# Nanobody mutations against a Sutterellaceae UPF0250 protein

The target is the UPF0250 protein DW133_05785 from Sutterellaceae.

Target sequence: MTDKQNLIEEQDSLIEFPCDFPIKVMGASVPHFAETIGAAVRELVPDFDPTTITERKSTGNKYTALTVTVRATSRAQLDSIYLMLTSHPLVKIVL

Starting nanobody sequence, numbered sequentially along the chain: EVQLVESGGGVVQPGGSLRLSCAASGSISSLDAVYWYRQAAGIERELIATIMPQGYVAYVDSVKGRFTISRDNSENTMYLQMNSLRAEDTGLYYCAAVLEIGGDDFKYWGQGTLVTVSS

Predicted starting complex, target first:
């Protein structure tokens, strides 16, 4: 581990592209949540297959959690997906 | 109850630096993700930086290369190092964090710390 370089080298050294990157996306349990998120991801990843999204309800049914696995080919692409999801109005949490 | 408290904001000249801190307190098992947002007057709050449990870090283009997000899990503290500050960086800076409690994830927000960059 480590020292003061954690801040920069971790950003670049943790992900090798292309990769299958699983993103957990959580929001209120509303109709069409998975479908809406899948469409938004497809705008940024045209070959994304939205049928691969898996979902589960939280303990106590407070929210719906989706696992969205994207085939990311570059850091710029992955960054765009993450930033879009984190800003999406239906999305409360992205991990 | 979990609280996030930001500190480190202030007035700084263009080209200057500030380090924002965000301390999490309460019954916390782990920090899963860390976020920094900012809100300029009259504008919607925007995400500017994030760090995920697996170490993934992302920044919006306007701060990339100038700001660095980090965390210290032993102290449940998150940081935003801001260098080469510009007038357009002026705004209210919020930390947010996702914590796991009882097998579920919850997002918490701080109250914000003001950064003013003025010549």
């Amino acid at each position: 581990m480590t020292d003061k370089q954690n801040l920069i080298e971790e950003q670049d050294s943790l992900i090798e592209f292309p990769c299958d990157f699983p993103i957990k996306v959580m929001g209120a349990s509303v109709p069409h949540f998975a479908e809406t998120i899948g469409a938004a991801v497809r705008e940024l990843v045209p070959d994304f297959d939205p049928t691969t999204i898996t979902e589960r309800k939280s303990t106590g049914n407070k929210y719906t959690a989706l696992t969205v696995t994207v085939r990311a080919t570059s850091r710029a692409q992955l960054d765009s997906i993450y930033l879009m999801l984190t800003s999406h109005p239906l999305v409360k949490i992205v991990l | 109850e979990v609280q996030l408290v930001e500190s480190g904001g202030g007035v700084v000249q263009p080209g200057g630096s500030l380090r924002l801190s965000c301390a999490a307190s309460g019954s916390i098992s782990s920090l899963d993700a860390v976020y920094w947002y900012r809100q300029a007057a009259g504008i919607e709050r925007e995400l500017i930086a994030t760090i995920m449990p697996q170490g993934y870090v992302a920044y919006v283009d306007s701060v990339k290369g100038r700001f660095t997000i980090s965390r210290d899990n032993s102290e449940n503290t998150m940081y935003l190092q801001m260098n080469s500050l510009r007038a357009e960086d002026t705004g209210l800076y919020y930390c947010a964090a996702v914590l796991e409690i009882g097998g579920d994830d919850f997002k918490y927000w701080g109250q914000g710390t003001l950064v003013t960059v003025s010549s």

All structures here are computer models, and each effect on binding is predicted from them rather than measured.

## 1. Ala33→Met and Tyr59→Thr

Combining Ala33→Met in CDR1 with Tyr59→Thr in CDR2 gives a poorer predicted binder than the starting nanobody, which remains the incumbent. Originally, Ala33 grazes target Val94 and Leu95, and Tyr59 grazes target Leu83. The mutant cannot be placed reliably on the target, so its contacts cannot show which mutation is responsible.

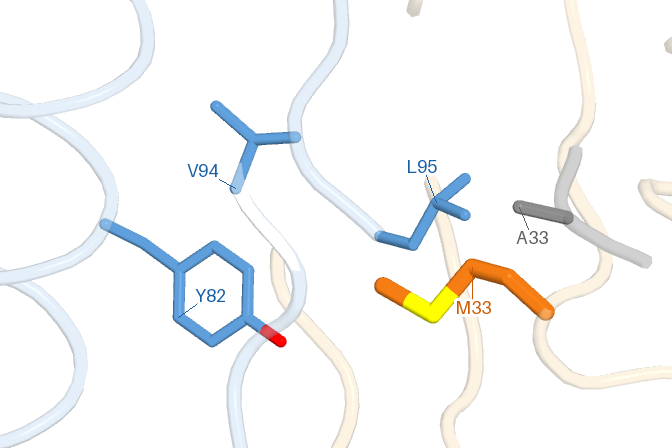
Ala33→Met is shown with the old side chain gray, the new one orange, and target Tyr82, Val94 and Leu95 blue. Dashes in these pictures mark polar contacts in a single prediction; the text counts only contacts that most of the models share.

## 2. Asp105→Val

Asp105→Val in CDR3 leaves predicted binding about the same and is not kept. The aspartate forms a salt bridge with target Lys24 and rests against Met26 and Leu95; uncharged valine contacts target Met26 and Ile93. The pose shifts and binder Glu100 pairs with target Lys24, which may offset the loss.

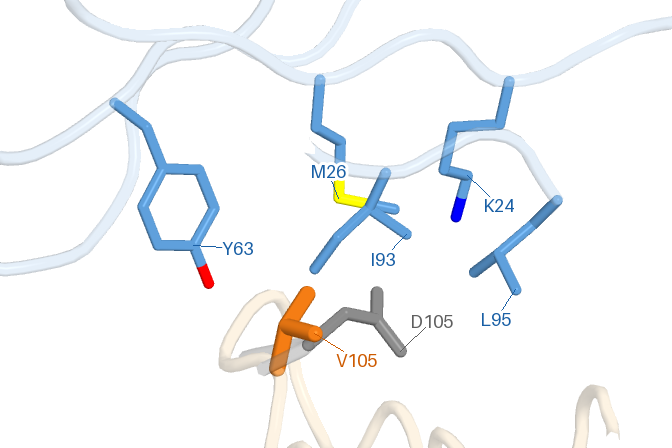
Asp105→Val is shown with target Lys24, Met26, Ile93 and Leu95.

## 3. Gln54→Asn

Gln54→Asn in CDR2 is computed to be neutral, so the incumbent stays. Glutamine lies against target Phe21, while asparagine, one methylene shorter, only skims target Phe21 and Tyr82. The closer contact apparently contributes little.

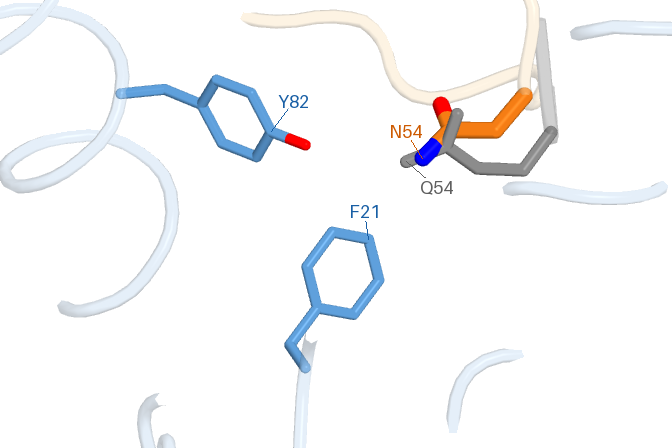
Gln54→Asn appears beside target Phe21 and Tyr82.

## 4. Asp104→Gly and Lys107→Arg

With Asp104→Gly and Lys107→Arg together in CDR3, predicted binding is weaker, and both are dropped. In the incumbent, Asp104 hydrogen-bonds to the backbone of target Thr59, and Lys107 leans on target Ile93. Glycine removes a side chain and arginine brings a broader charged tip, but the mutant's pose is too uncertain to reveal which matters.

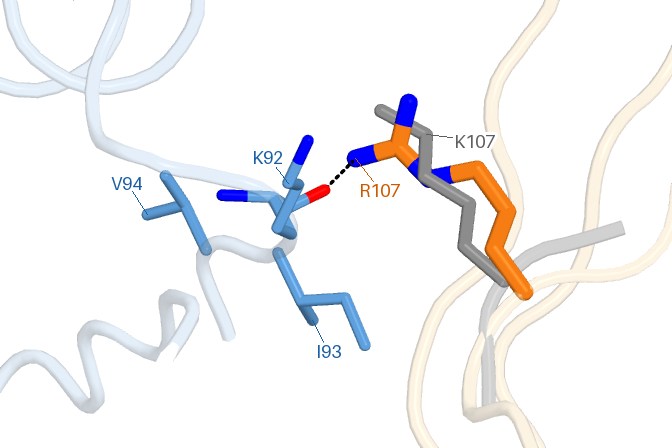
Lys107→Arg is shown with target Lys92, Ile93 and Val94.

## 5. Val57→Tyr

The calculation is indifferent to Val57→Tyr in CDR2, and valine stays. The hydrogen bond to target Arg75 comes from the binder's backbone and survives the swap. Tyrosine also reaches target Glu10 in a shifted pose, showing that an added contact need not bring a predicted gain.

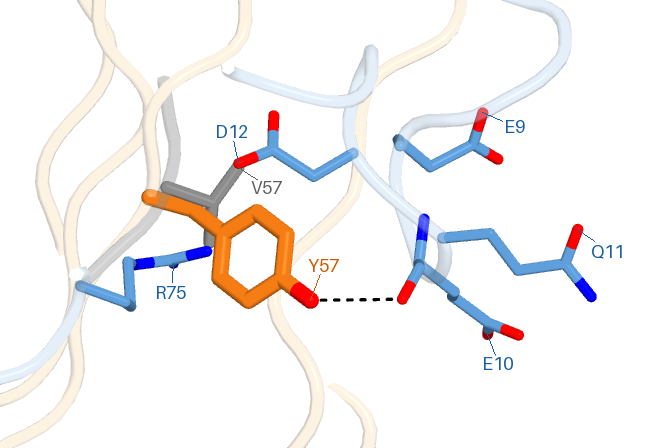
Val57→Tyr appears with target Glu10, Gln11, Asp12 and Arg75.

## 6. Asp32→Leu

Asp32→Leu in CDR1 gives a comparable predicted binder and is not adopted. Aspartate hardly reaches target Leu95, whereas leucine settles against it, and binder Val57 gains contact with target Asp12. Pairing leucines is chemically reasonable, yet brings no evident advantage here.

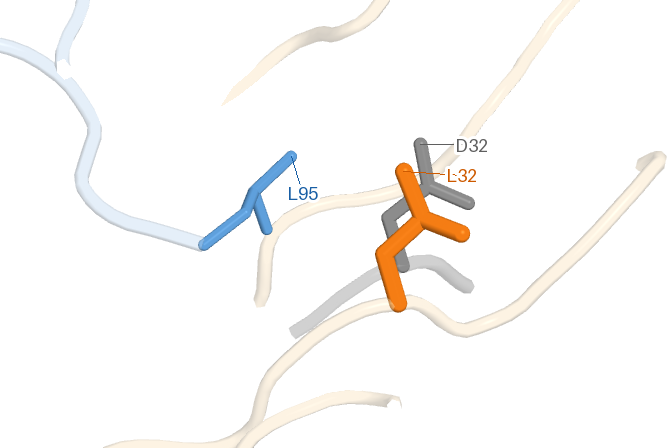
Asp32→Leu is shown beside target Leu95.

## 7. Asp105→Ile

Asp105→Ile leaves predicted binding essentially unchanged, so aspartate remains. Like valine, isoleucine gives up the salt bridge to target Lys24 and meets target Met26 and Ile93 as the pose moves. No replacement bridge appears this time, suggesting that hydrophobic contact can stand in for charge pairing at this CDR3 position.

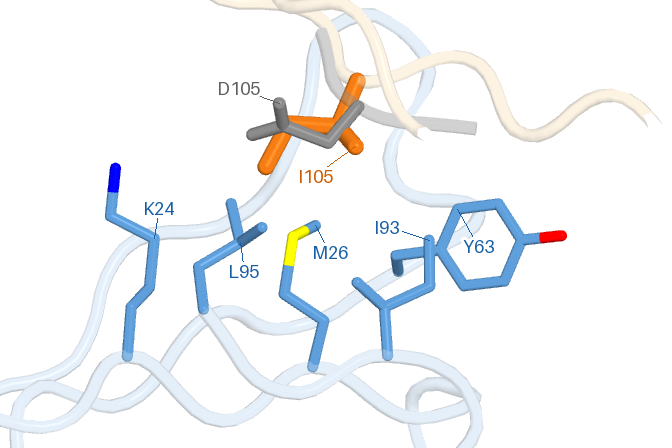
Asp105→Ile appears with target Lys24, Met26, Ile93 and Leu95.

## 8. Val57→Ile and Asp104→Gly

Val57→Ile in CDR2 and Asp104→Gly in CDR3 are jointly computed to be neutral, and neither is kept. Isoleucine preserves the backbone hydrogen bond to target Arg75, while glycine loses the bond to target Thr59 and the pose shifts. Tolerance of glycine here casts suspicion on Lys107→Arg in mutant 4, without isolating it.

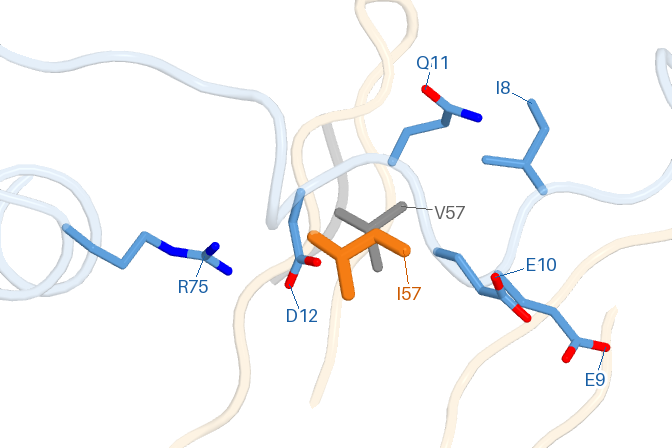
Val57→Ile is shown with target Ile8 through Asp12 and Arg75.

## 9. Val98→Ala

Predicted binding holds steady with Val98→Ala in CDR3, and the incumbent stands. Valine contacts target Ile93 and Leu95; alanine retains only Leu95, in an adjusted pose. This hydrophobic patch seems to accept a smaller partner.

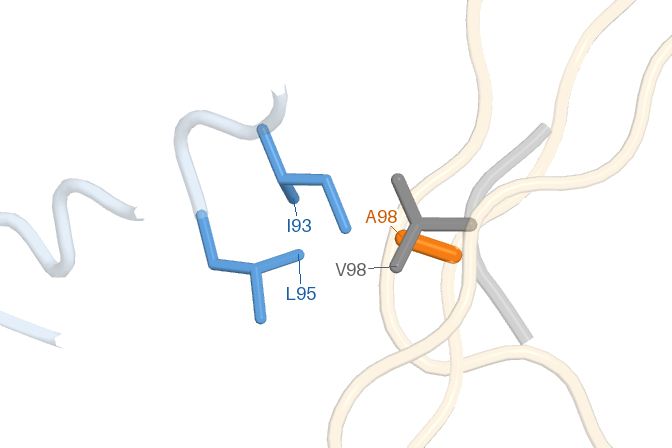
Val98→Ala appears beside target Ile93 and Leu95.

## 10. Asp32→Ser

Asp32→Ser in CDR1 makes predicted binding stronger, and this mutant becomes the incumbent. Both side chains only brush target Leu95, so the contacts do not explain the gain. Removing the charge is not enough by itself, since leucine was neutral. A small polar residue may simply suit this loop better.

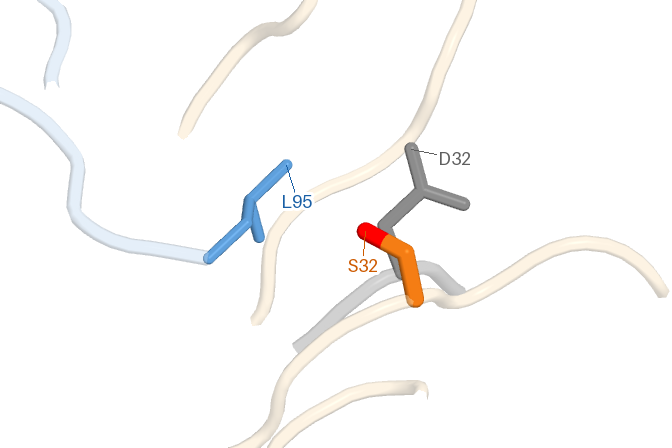
Asp32→Ser is shown beside target Leu95.

## 11. Met52→Leu

The modelled interface improves with Met52→Leu in CDR2, which joins Ser32 in the incumbent. Methionine touches target Tyr82, Val94 and Leu95, and leucine keeps Tyr82 and Leu95. Nearby, binder Thr50 comes against target Tyr82, while binder Gln54 loses a hydrogen bond to it. The branched, less flexible leucine may fit this hydrophobic surface more neatly despite its shorter reach.

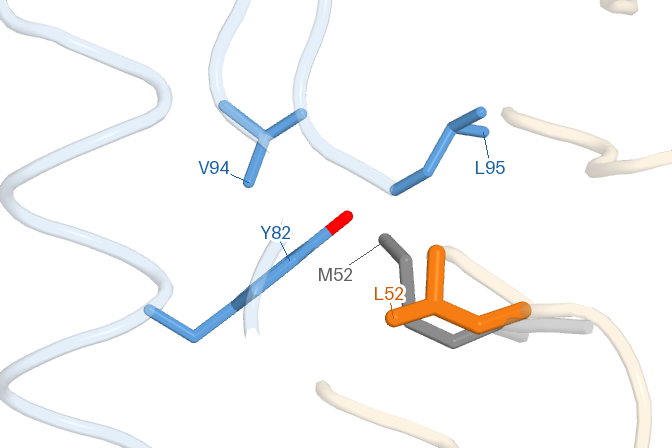
Met52→Leu appears with target Tyr82, Val94 and Leu95.

## 12. Ala33→Gly

Ala33→Gly in CDR1 makes no appreciable difference to predicted binding and is set aside. Either residue has only glancing contact with target Leu95, so removing the methyl group takes little from the interface.

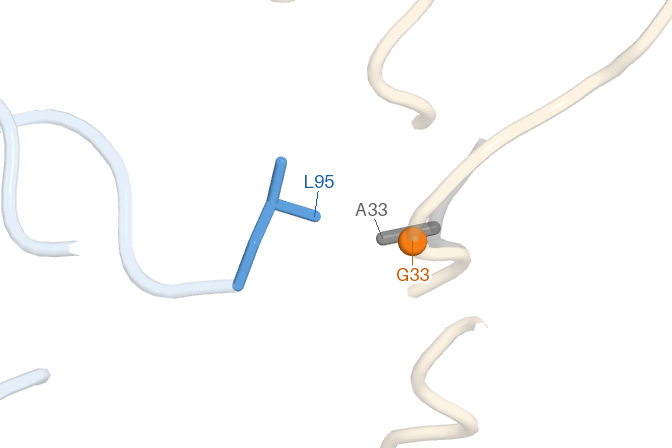
Ala33→Gly is shown beside target Leu95.

## 13. Thr50→Met

Thr50→Met in CDR2 is neither favored nor disfavored by the calculation, and threonine stays. Both residues rest against target Tyr82. The longer, more hydrophobic methionine finds no additional partner, which may be why it adds nothing.

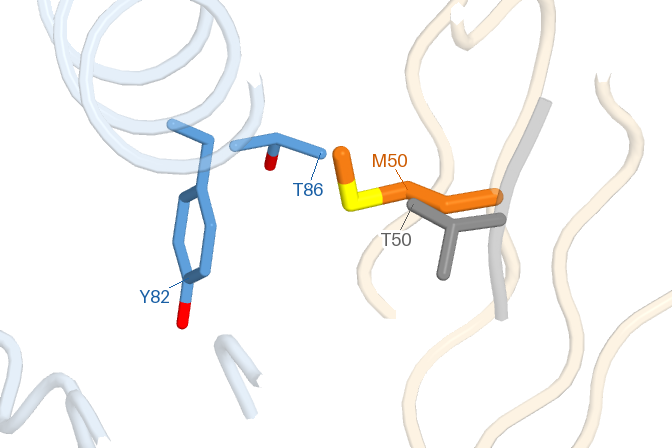
Thr50→Met appears with target Tyr82 and Thr86.

## 14. Lys107→Glu

Lys107→Glu in CDR3 yields a far poorer predicted binder and is rejected. Lysine lies along target Ile93, presumably using its long aliphatic stem. Glutamate shortens that stem and reverses the charge. Either could matter, but the mutant has no dependable pose from which to judge.

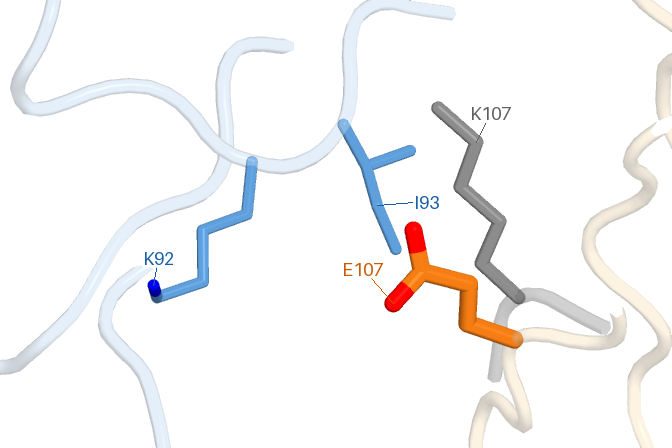
Lys107→Glu is laid onto the earlier design's pose, beside target Lys92 and Ile93.

## 15. Gly102→Thr and Asp104→Gln

When Gly102→Thr and Asp104→Gln are combined in CDR3, the modelled interface deteriorates sharply, and the incumbent is retained. By now binder Asp104 forms a salt bridge with target Arg56, hydrogen-bonds to the backbone and side chain of Thr59, and nestles against Ser58, Thr59 and Tyr63. Glutamine merely skims Thr59. Binder position 102 loses its own faint contact with that threonine, and binder Asp105 loses a backbone hydrogen bond to target Tyr63.

Losing this polar network is a plausible cause, although the mutations are not separated. Asp104 was much less engaged in the starting nanobody, which could explain why mutant 8 tolerates its removal.

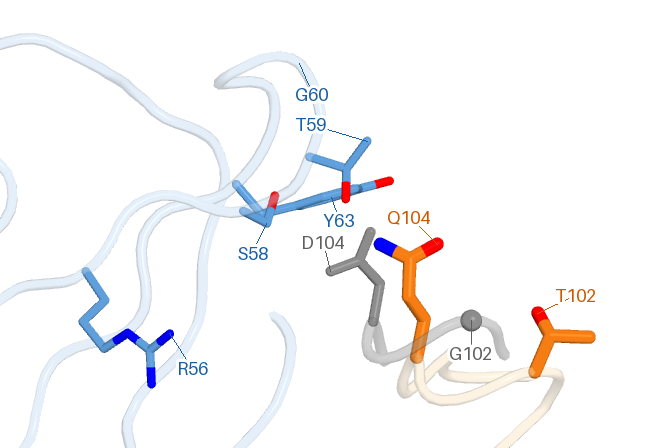
Asp104→Gln and Gly102→Thr are shown with target Arg56, Ser58, Thr59 and Tyr63.

## 16. Ala33→Gly and Val34→Met

Ala33→Gly with Val34→Met in CDR1 is computed to be favorable, and both enter the incumbent. Position 33 still just grazes target Leu95, and neither residue at 34 makes lasting contact with the target. Elsewhere, binder Lys107 gains a hydrogen bond to the backbone of target Lys92. Since Ala33→Gly alone is neutral on the same background, the gain appears to need Met34, alone or with Gly33, perhaps through internal packing that adjusts CDR3.

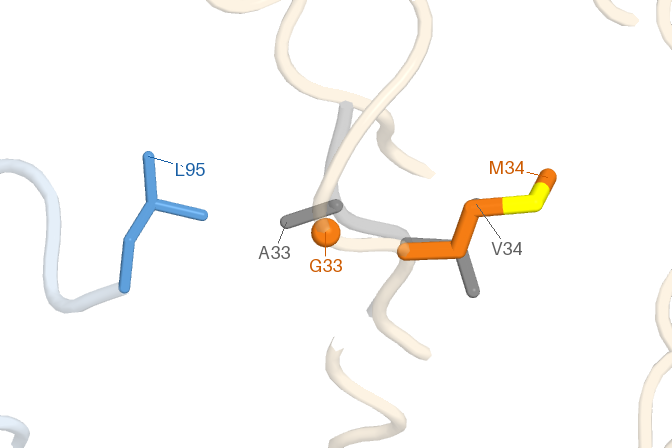
Ala33→Gly and Val34→Met appear with target Leu95.

## 17. Tyr56→Trp

Tyr56→Trp in CDR2 is strongly disfavored by the calculation, so tyrosine stays. It sits among target Ile15, Phe21, Arg75, Leu78 and Tyr82 and hydrogen-bonds to Asp79. Tryptophan keeps most of these partners, including a bond to Asp79, but leaves Arg75. The pose shifts: binder Ser32 closes on target Leu95, while binder Val57 and Ala58 part from target Asp12 and Tyr82, respectively. The larger ring probably fits only by displacing its neighbors.

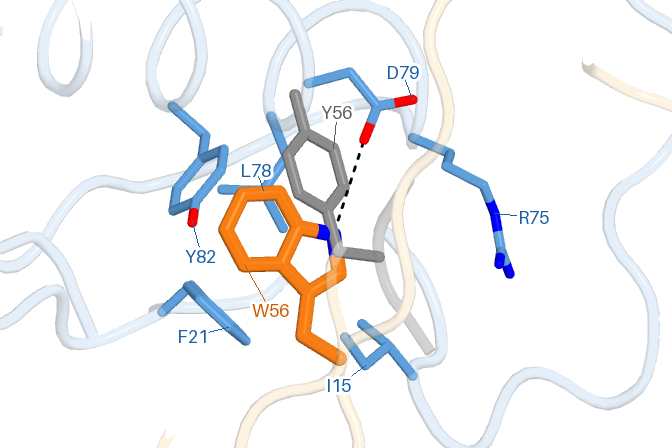
Tyr56→Trp is shown among target Ile15, Phe21, Arg75, Leu78, Asp79 and Tyr82.

## 18. Val57→Tyr

On the current incumbent, Val57→Tyr leaves predicted binding about level and is not carried forward. Tyrosine trades valine's contact with target Asp12 for Glu10, Ser13 and Arg75, and adds a hydrogen bond to the backbone of target Gln11. Its own backbone bond to Arg75 persists. Most of the new partners lie in a target loop, whose possible flexibility could limit their value.

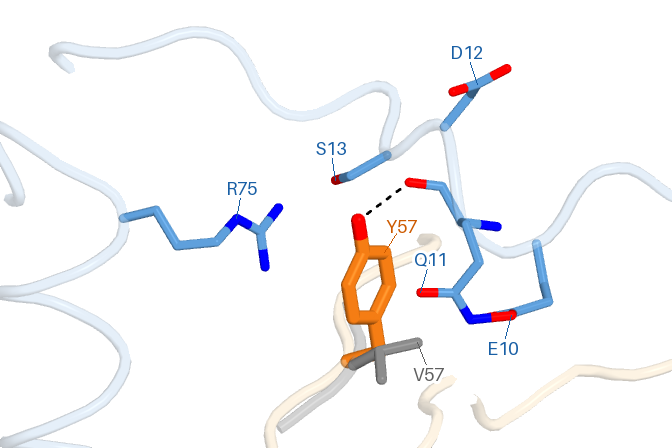
Val57→Tyr appears with target Glu10, Gln11, Asp12, Ser13 and Arg75.

## 19. Val98→Trp

With Val98→Trp in CDR3, predicted binding is much weaker, and valine is kept. Tryptophan still contacts target Ile93 and Leu95, but the nanobody moves. Binder Tyr35 loses its hydrogen bond to the backbone of target Val94, and binder Leu47 and Thr50 separate from target Thr86 and Tyr82, respectively.

New salt bridges from binder Glu100 and Asp105 to target Arg56 do not compensate, nor does a hydrogen bond from binder Gln54 to the backbone of target Pro22. Given that alanine is tolerated in mutant 9, excess bulk is the likely problem.

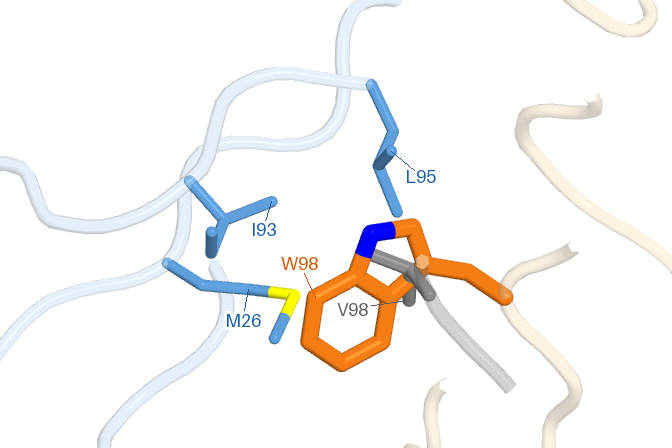
Val98→Trp is shown with target Met26, Ile93 and Leu95.

## What this target wants from a binder

The best design is mutant 16, carrying Asp32→Ser, Ala33→Gly, Val34→Met and Met52→Leu. It is a far better predicted binder than the starting nanobody, and its interface is modelled with moderate confidence.

Final sequence: EVQLVESGGGVVQPGGSLRLSCAASGSISSLSGMYWYRQAAGIERELIATILPQGYVAYVDSVKGRFTISRDNSENTMYLQMNSLRAEDTGLYYCAAVLEIGGDDFKYWGQGTLVTVSS

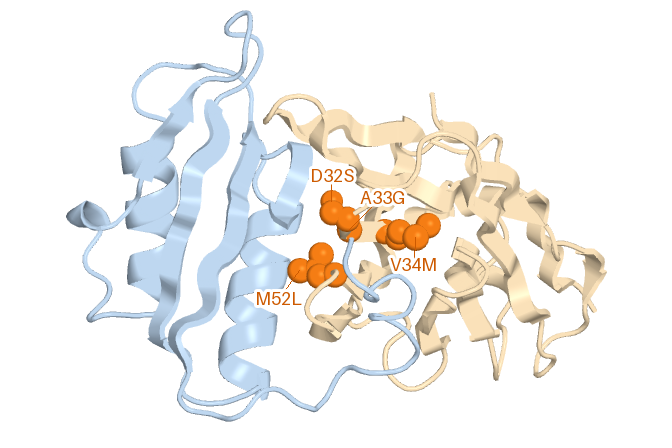
The final complex shows the target in pale blue and the binder in pale orange, with side chains that differ from the start as orange spheres.

The predictions favor well-fitted hydrophobic contacts flanked by polar ones. In CDR2, that means tyrosine at 56, joining the target's Ile15, Phe21, Leu78 and Tyr82 while bonding to Asp79, and leucine at 52 against target Tyr82 and Leu95. Binder position 98 suits a small hydrophobic residue facing target Ile93 and Leu95.

Among charged residues, the predictions favor keeping binder Asp104 by target Arg56 and Thr59, and binder Lys107 by target Lys92 and Ile93. Binder Tyr35, Leu47 and Lys64 engage target Val94, Thr86 and Asp79, respectively, although no mutant tests them. In CDR1, Ser32 and the Gly33–Met34 pair are favored despite little direct contact.

Binder positions 50, 54, 57 and 105 accept the substitutions tried without predicted benefit. The changes to avoid are tryptophan at 56 or 98, glutamate at 107, and Thr102 with Gln104. Less severely, the predictions also disfavor Met33 with Thr59, and Gly104 with Arg107.